The target was a HEPN domain-containing protein from Clostridia, and the sequence used may be just one domain of it. Its binding site was a largely helical surface of tyrosines, polar groups and charged side chains, adjoined by a loop lysine and a loop histidine.

Target sequence: MDEKIITLSKYRLQKAKEDLEAAKLNFENKLFKASINRSYYAIFHGIRAVNAIKQFDSKKHSGVISYFNQNFIHTGIFDKNVYKLITSAYKIREKSDYDDFYIATKEEAEKQLKNAEKFLLIIEEYLNKKVYYDTL

The starting minibinder, 70 residues long: QDEMEIYMKFMNFYGSKLQIDEDVDLDDVLEEFLESMKKSGKAPSKSEKAAVKELVKMLKALDEDDDDDQ

Every effect on binding described here is a computed prediction, as is every structure, and none was measured.

At the start, the binder's first helix lay along target residues including Ser62, Ser66, Asn69, Gln70 and Tyr83. Its third helix covered target Lys60, His61 and Ser62 and the region around Tyr90 and Arg93. Each design was made from the best one so far, called the incumbent.

## Design 1: position 7

Mutating tyrosine 7 to glutamate, in the binder's first helix, was predicted to strengthen binding. The tyrosine had rested against target Thr87, whereas the glutamate lay against target Tyr83, hydrogen-bonded to it and formed a salt bridge with target Lys91. These polar pairings probably outweighed losses elsewhere, including binder Val24's backbone hydrogen bond to target Lys60. The mutation was kept.

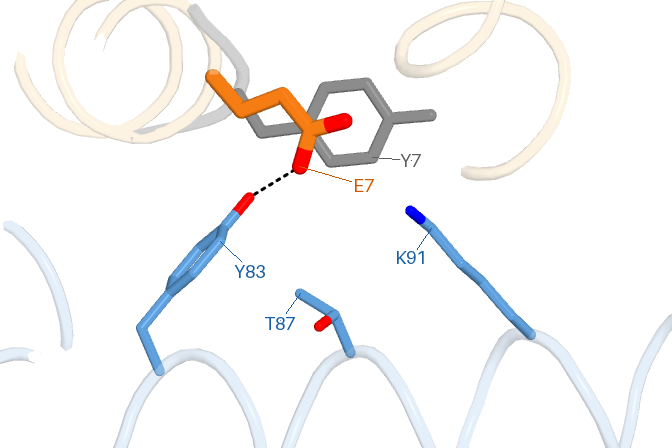
Tyrosine 7 to glutamate, with the old side chain in gray, the new one in orange, and target Tyr83, Thr87 and Lys91 in blue. Only one of the repeated predictions is pictured each time, with dashes for its possible hydrogen bonds; only those that persist from model to model count as bonds in the text.

## Design 2: position 70

Changing the binder's last residue, glutamine 70, to asparagine left predicted binding about the same. Both amides only grazed target Arg38, so shortening the side chain probably had little to disturb. The incumbent stayed.

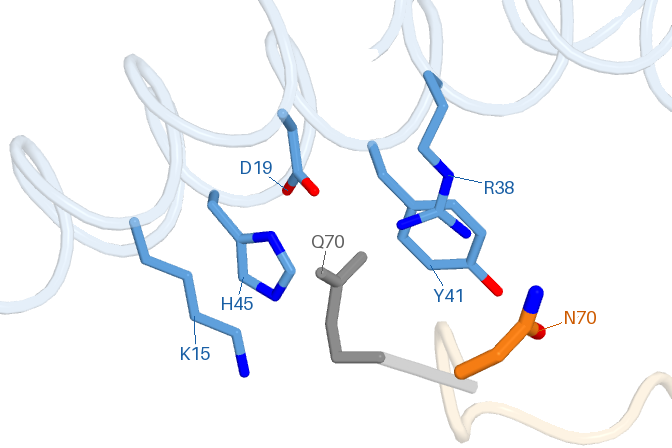
Binder glutamine 70 to asparagine, with target Arg38, Tyr41 and His45.

## Design 3: positions 8 and 68

Methionine 8 to arginine in the first helix, together with aspartate 68 to serine in the tail, scored below the incumbent and was dropped. Arginine preserved the methionine's contacts with target Asn69, Lys80 and Tyr83 but brought a positive charge close to that lysine, and binder Glu7 lost its hold on target Tyr83. Position 68 only brushed target Tyr41 in either form. Repulsion at position 8 is a plausible cause, though neither mutation was tested alone.

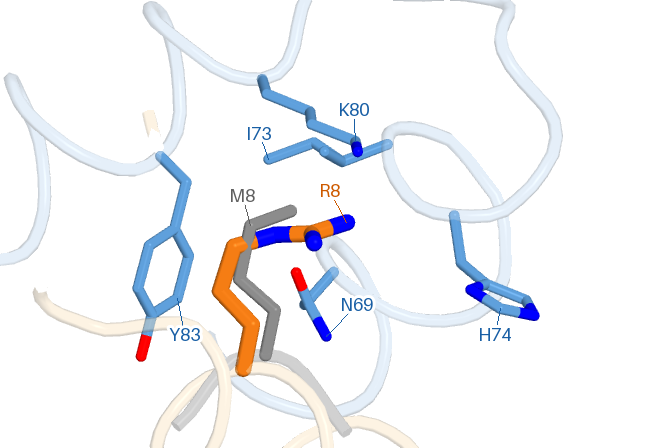
Methionine 8 to arginine, with target Asn69, Lys80 and Tyr83.

## Design 4: positions 57 and 65

Lysine 57 to arginine and aspartate 65 to histidine, both in the third helix, were together computed to be favorable. Position 57 had no lasting target contact before or after. Binder Asp65 had sat near the acidic target residues Glu94 and Asp97. Histidine removed that like-charge pairing, hydrogen-bonded to target Glu94, leaned on target Tyr98 and made a backbone hydrogen bond to target Arg93. The contacts point to position 65, without ruling out a contribution from the arginine. Both mutations were carried forward.

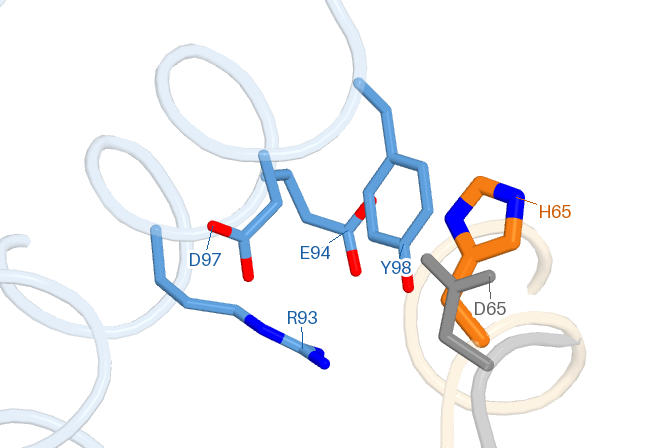
Aspartate 65 to histidine, with target Arg93, Glu94, Asp97 and Tyr98.

## Design 5: positions 65 and 66

Reverting histidine 65 to aspartate while mutating the adjacent aspartate 66 to phenylalanine was predicted to weaken binding. Binder Asp65 formed a salt bridge with target Arg93 but gave up the histidine's contacts with target Glu94 and Tyr98. Binder Asp66 had rested on target His61, whereas the phenylalanine only skimmed target Tyr41 and Arg93, finding little surface for its ring. Either loss could have mattered, and neither mutation was kept.

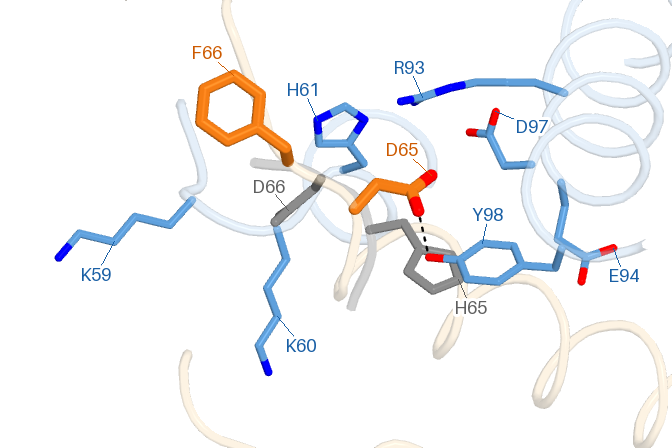
Histidine 65 to aspartate and aspartate 66 to phenylalanine, with target His61, Arg93, Glu94 and Tyr98.

## Design 6: position 62

Leucine 62 to tyrosine, in the third helix, was computed to be unfavorable. Leucine had nestled among target Tyr40, His61 and Tyr90. Tyrosine kept those partners, reached target Arg93 and Glu94, and hydrogen-bonded to the target backbone. However, binder Asp63 no longer sat snugly against target Ser62, and binder His65 lost its hydrogen bond to target Glu94. The larger ring may have gained its contacts at its neighbors' expense. Leucine was retained.

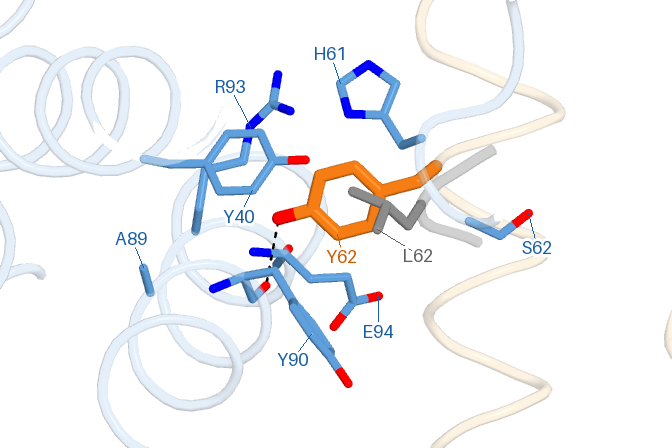
Leucine 62 to tyrosine, with target Tyr40, His61, Tyr90, Arg93 and Glu94.

## Design 7: positions 15 and 62

A design combining glycine 15 to leucine with leucine 62 to glycine scored below the incumbent. In the first helix, the new leucine spread over target Phe56, Ser66, Tyr67 and Gln70, where glycine had made scarcely any contact. In the third, glycine vacated the space among target Tyr40, His61 and Tyr90. Uncovering those aromatic rings was a likely cost, but the effect of binder Leu15 could not be separated from it. Both mutations were discarded.

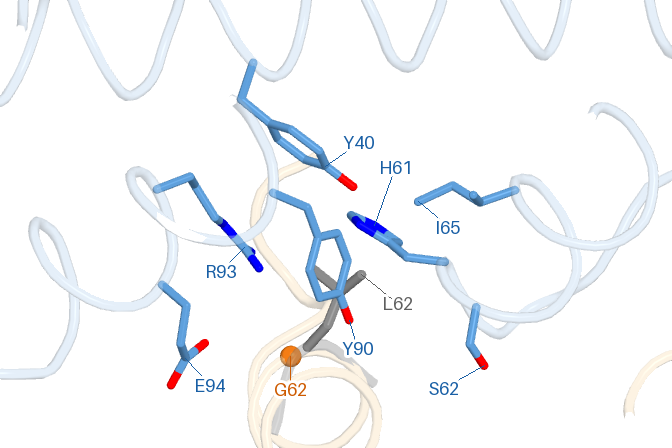
Leucine 62 to glycine, with target Tyr40, His61 and Tyr90.

## Design 8: position 24

Valine 24 to alanine, in the loop after the first helix, was computed to be neutral. Valine had hardly reached target Lys60, and alanine made a backbone hydrogen bond to it. That bond brought no evident benefit, and the incumbent stood.

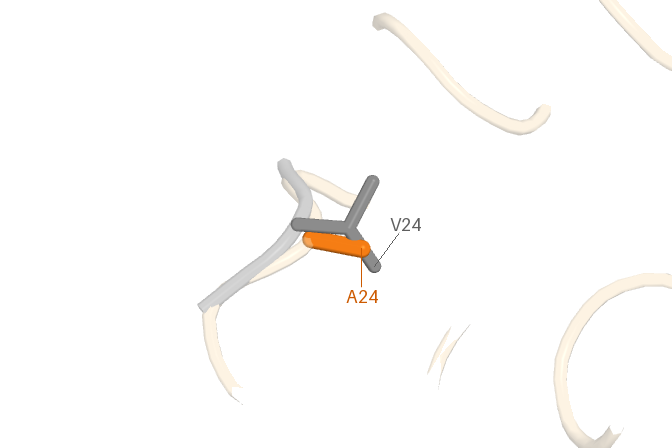
Valine 24 to alanine, with no target residue close enough to be drawn.

## Design 9: position 15

With glycine 15 to alanine as its only mutation, the next design scored above the incumbent. The added methyl group settled against target Ser66 and Gln70, which glycine had only grazed, and binder Asn12 gained a backbone hydrogen bond to target Gln70. Alanine probably filled a small gap, and its greater helix propensity may also have steadied the first helix. This design became the incumbent.

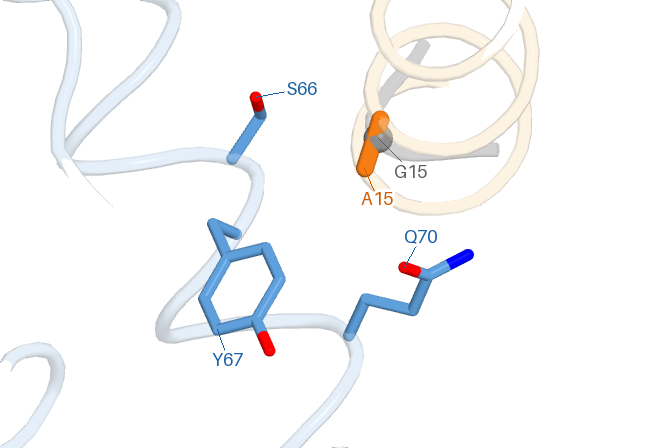
Glycine 15 to alanine, with target Ser66, Tyr67 and Gln70.

## Design 10: position 18

Predicted binding was essentially unchanged by leucine 18 to valine, farther along the first helix. Leucine had lightly touched target Gly63 and Ser66. Valine sat more firmly against that glycine, and binder Gln19 came to rest on target Tyr67, but these adjustments apparently counted for little. The mutation was not adopted.

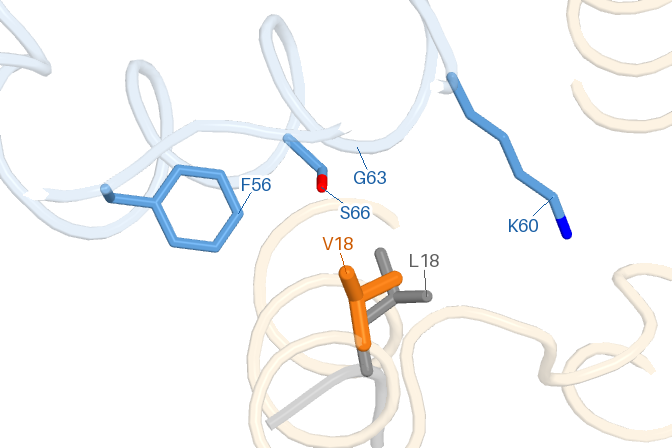
Leucine 18 to valine, with target Phe56, Lys60, Gly63 and Ser66.

## Design 11: positions 4 and 62

Methionine 4 to glutamate, paired with leucine 62 to tyrosine, was predicted to weaken binding. Near the start of the first helix, glutamate kept methionine's contacts with target Tyr83 and Lys84 but lost target Lys80, and it formed no salt bridge with either lysine. Tyrosine again bonded to the target backbone, and binder Asp63 again fitted less closely against target Ser62. Since the tyrosine had been unfavorable alone, the glutamate's own effect remained unclear. Neither was kept.

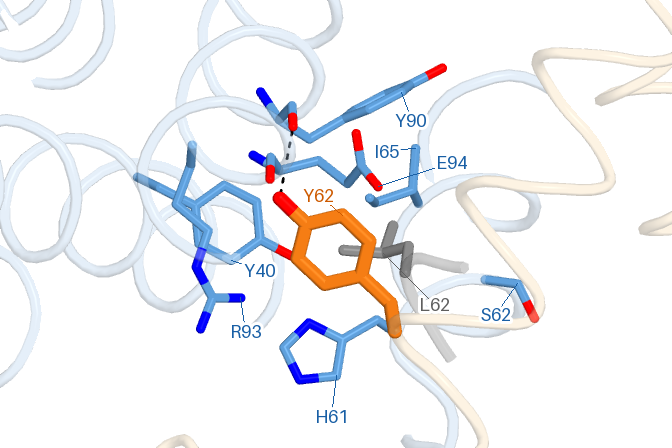
Leucine 62 to tyrosine, with target Tyr40, His61, Ser62, Tyr90 and Glu94.

## Design 12: position 58

Methionine 58 to isoleucine, in the third helix, scored about level with the incumbent. Isoleucine kept the contacts with target Lys91 and Glu94 and added target Tyr90, which binder Leu55 and Leu59 now also met. Meanwhile binder Leu62 parted from target His61, and binder His65 lost hydrogen bonds to target Arg93 and Glu94. The gains and losses may have canceled out, and methionine stayed.

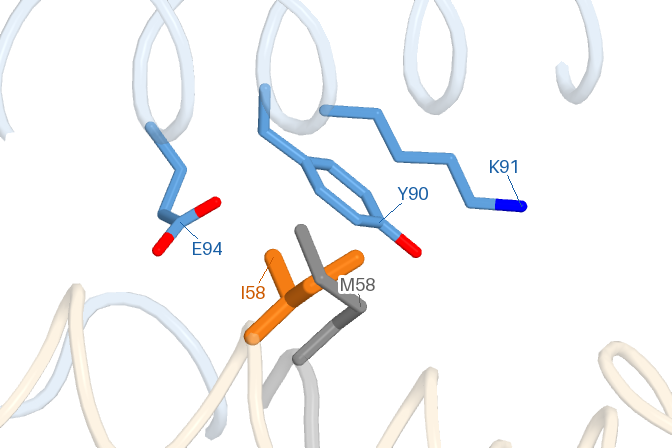
Methionine 58 to isoleucine, with target Tyr90, Lys91 and Glu94.

## Design 13: position 24

Valine 24 to alanine, now in a binder carrying Ala15, again made no appreciable difference to predicted binding. A glancing contact with target Lys60 once more became a backbone hydrogen bond, while binder Asp66 lost a hydrogen bond to target His61. The loop seemed to tolerate either small nonpolar residue, and valine remained.

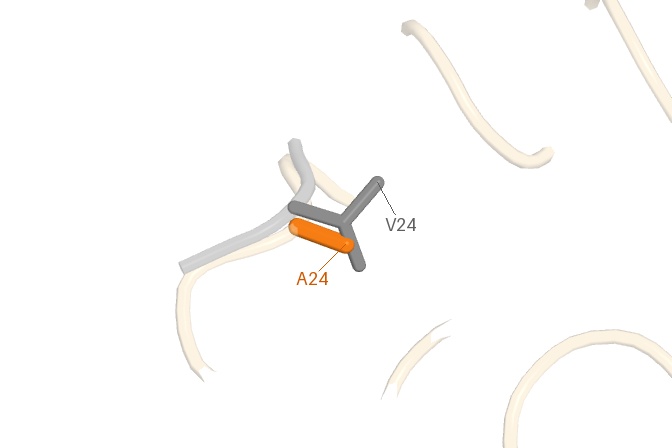
Valine 24 to alanine, without any target residue near enough to show.

## Design 14: positions 26 and 63

Leucine 26 to lysine in the second helix, with aspartate 63 to arginine in the third, scored far below the incumbent. Binder Asp63 had hydrogen-bonded to the backbone of target His61 and Ser62 and to that serine's side chain. Arginine lost these bonds and instead paired with target Asp97, near the like charge of target Arg93. Binder His65 also lost its bonds to target Arg93 and Glu94.

At position 26, a faint contact with target Ser62 gave way to a positive charge beside target Lys60. Losing the aspartate's network was probably the larger cost, although the lysine may have added to it. Both mutations were dropped.

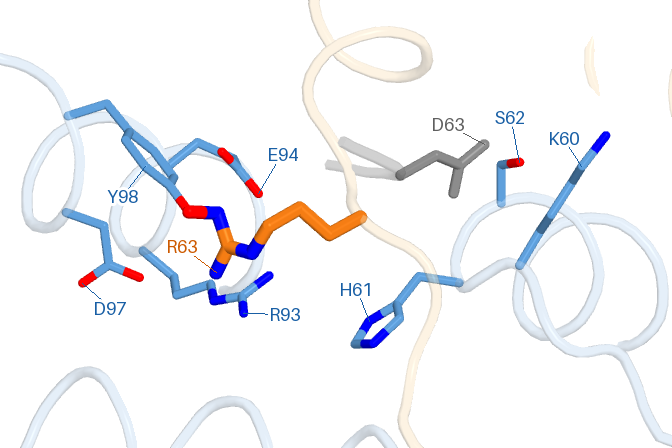
Aspartate 63 to arginine, with target Lys60, His61, Ser62, Arg93 and Asp97.

## Design 15: position 63

Aspartate 63 to glutamate was computed to be unfavorable. Glutamate kept the charge, the contact with target Lys60 and the hydrogen bonds to target His61 and Ser62, losing only the close fit against the serine. The contacts explain this result only in part. Backbone amides at the start of a helix, as here, suit a carboxylate, and the extra methylene may have placed it less well. Aspartate was retained.

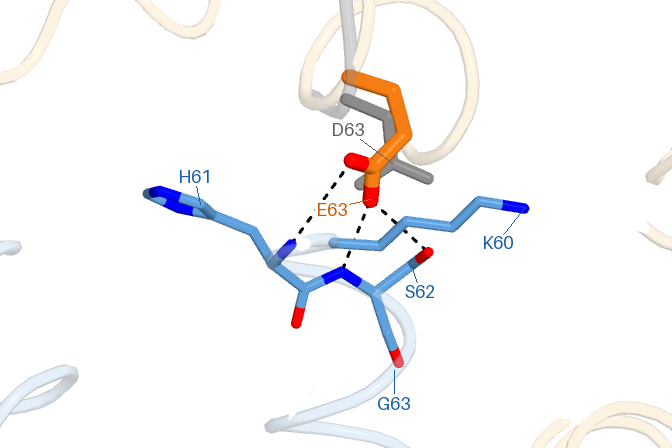
Aspartate 63 to glutamate, with target Lys60, His61, Ser62 and Gly63.

## Design 16: position 12

In the first helix, asparagine 12 to lysine was predicted to weaken binding. Lysine still lay against target Gln70 and His74, but it lacked asparagine's hydrogen bonds to target Asn69 and His74 and its backbone bond to target Gln70. A short amide that can both donate and accept hydrogen bonds probably suited this polar patch better than a long, flexible cation. The incumbent was unchanged.

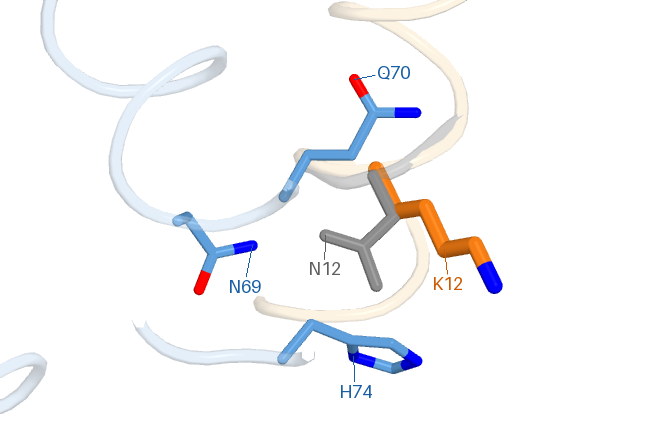
Asparagine 12 to lysine, with target Asn69, Gln70 and His74.

## The resulting binder

Design 9 was the best overall, combining tyrosine 7 to glutamate, glycine 15 to alanine, lysine 57 to arginine and aspartate 65 to histidine. It scored far above the starting binder, and its interface was predicted with confidence.

Final sequence: QDEMEIEMKFMNFYASKLQIDEDVDLDDVLEEFLESMKKSGKAPSKSEKAAVKELVRMLKALDEHDDDDQ

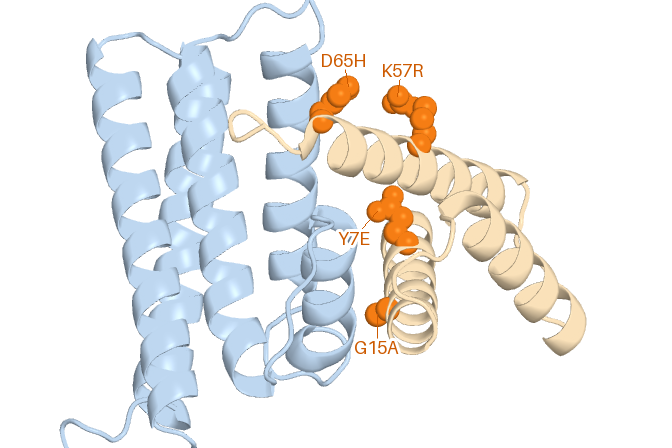
The whole final complex, with the target in pale blue, the binder in pale orange and the side chains that differ from the start as orange spheres.

## What the target wants from a binder

On the binder's first helix, the predictions favored glutamate over tyrosine at position 7, beside target Tyr83, and alanine over glycine at position 15, against target Ser66 and Gln70. They also preferred asparagine to lysine at position 12, where it bonded to target Asn69 and His74. Binder Met4, Met8 and Met11 supplied nonpolar contact, and binder Tyr14, Ser16 and Gln19 added hydrogen bonds, although none of these was tested alone.

On the third helix, the predictions favored a medium-sized hydrophobic residue, leucine, at position 62 among target Tyr40, His61 and Tyr90. At position 63 they favored aspartate, whose short carboxylate side chain met the backbone of target His61 and Ser62. Histidine at position 65 appeared to suit the acidic surface around target Glu94 better than aspartate, though that evidence came only from paired mutations.

The predictions argued against enlarging binder Leu62 to tyrosine or lengthening binder Asp63 to glutamate. Paired mutations also suggested avoiding glycine at position 62 and positive charges near target Lys60, Lys80 or Arg93. Added contacts at positions 18, 24 and 58 brought no predicted gain, so a new contact is best judged by its chemical fit and by what neighboring residues lose.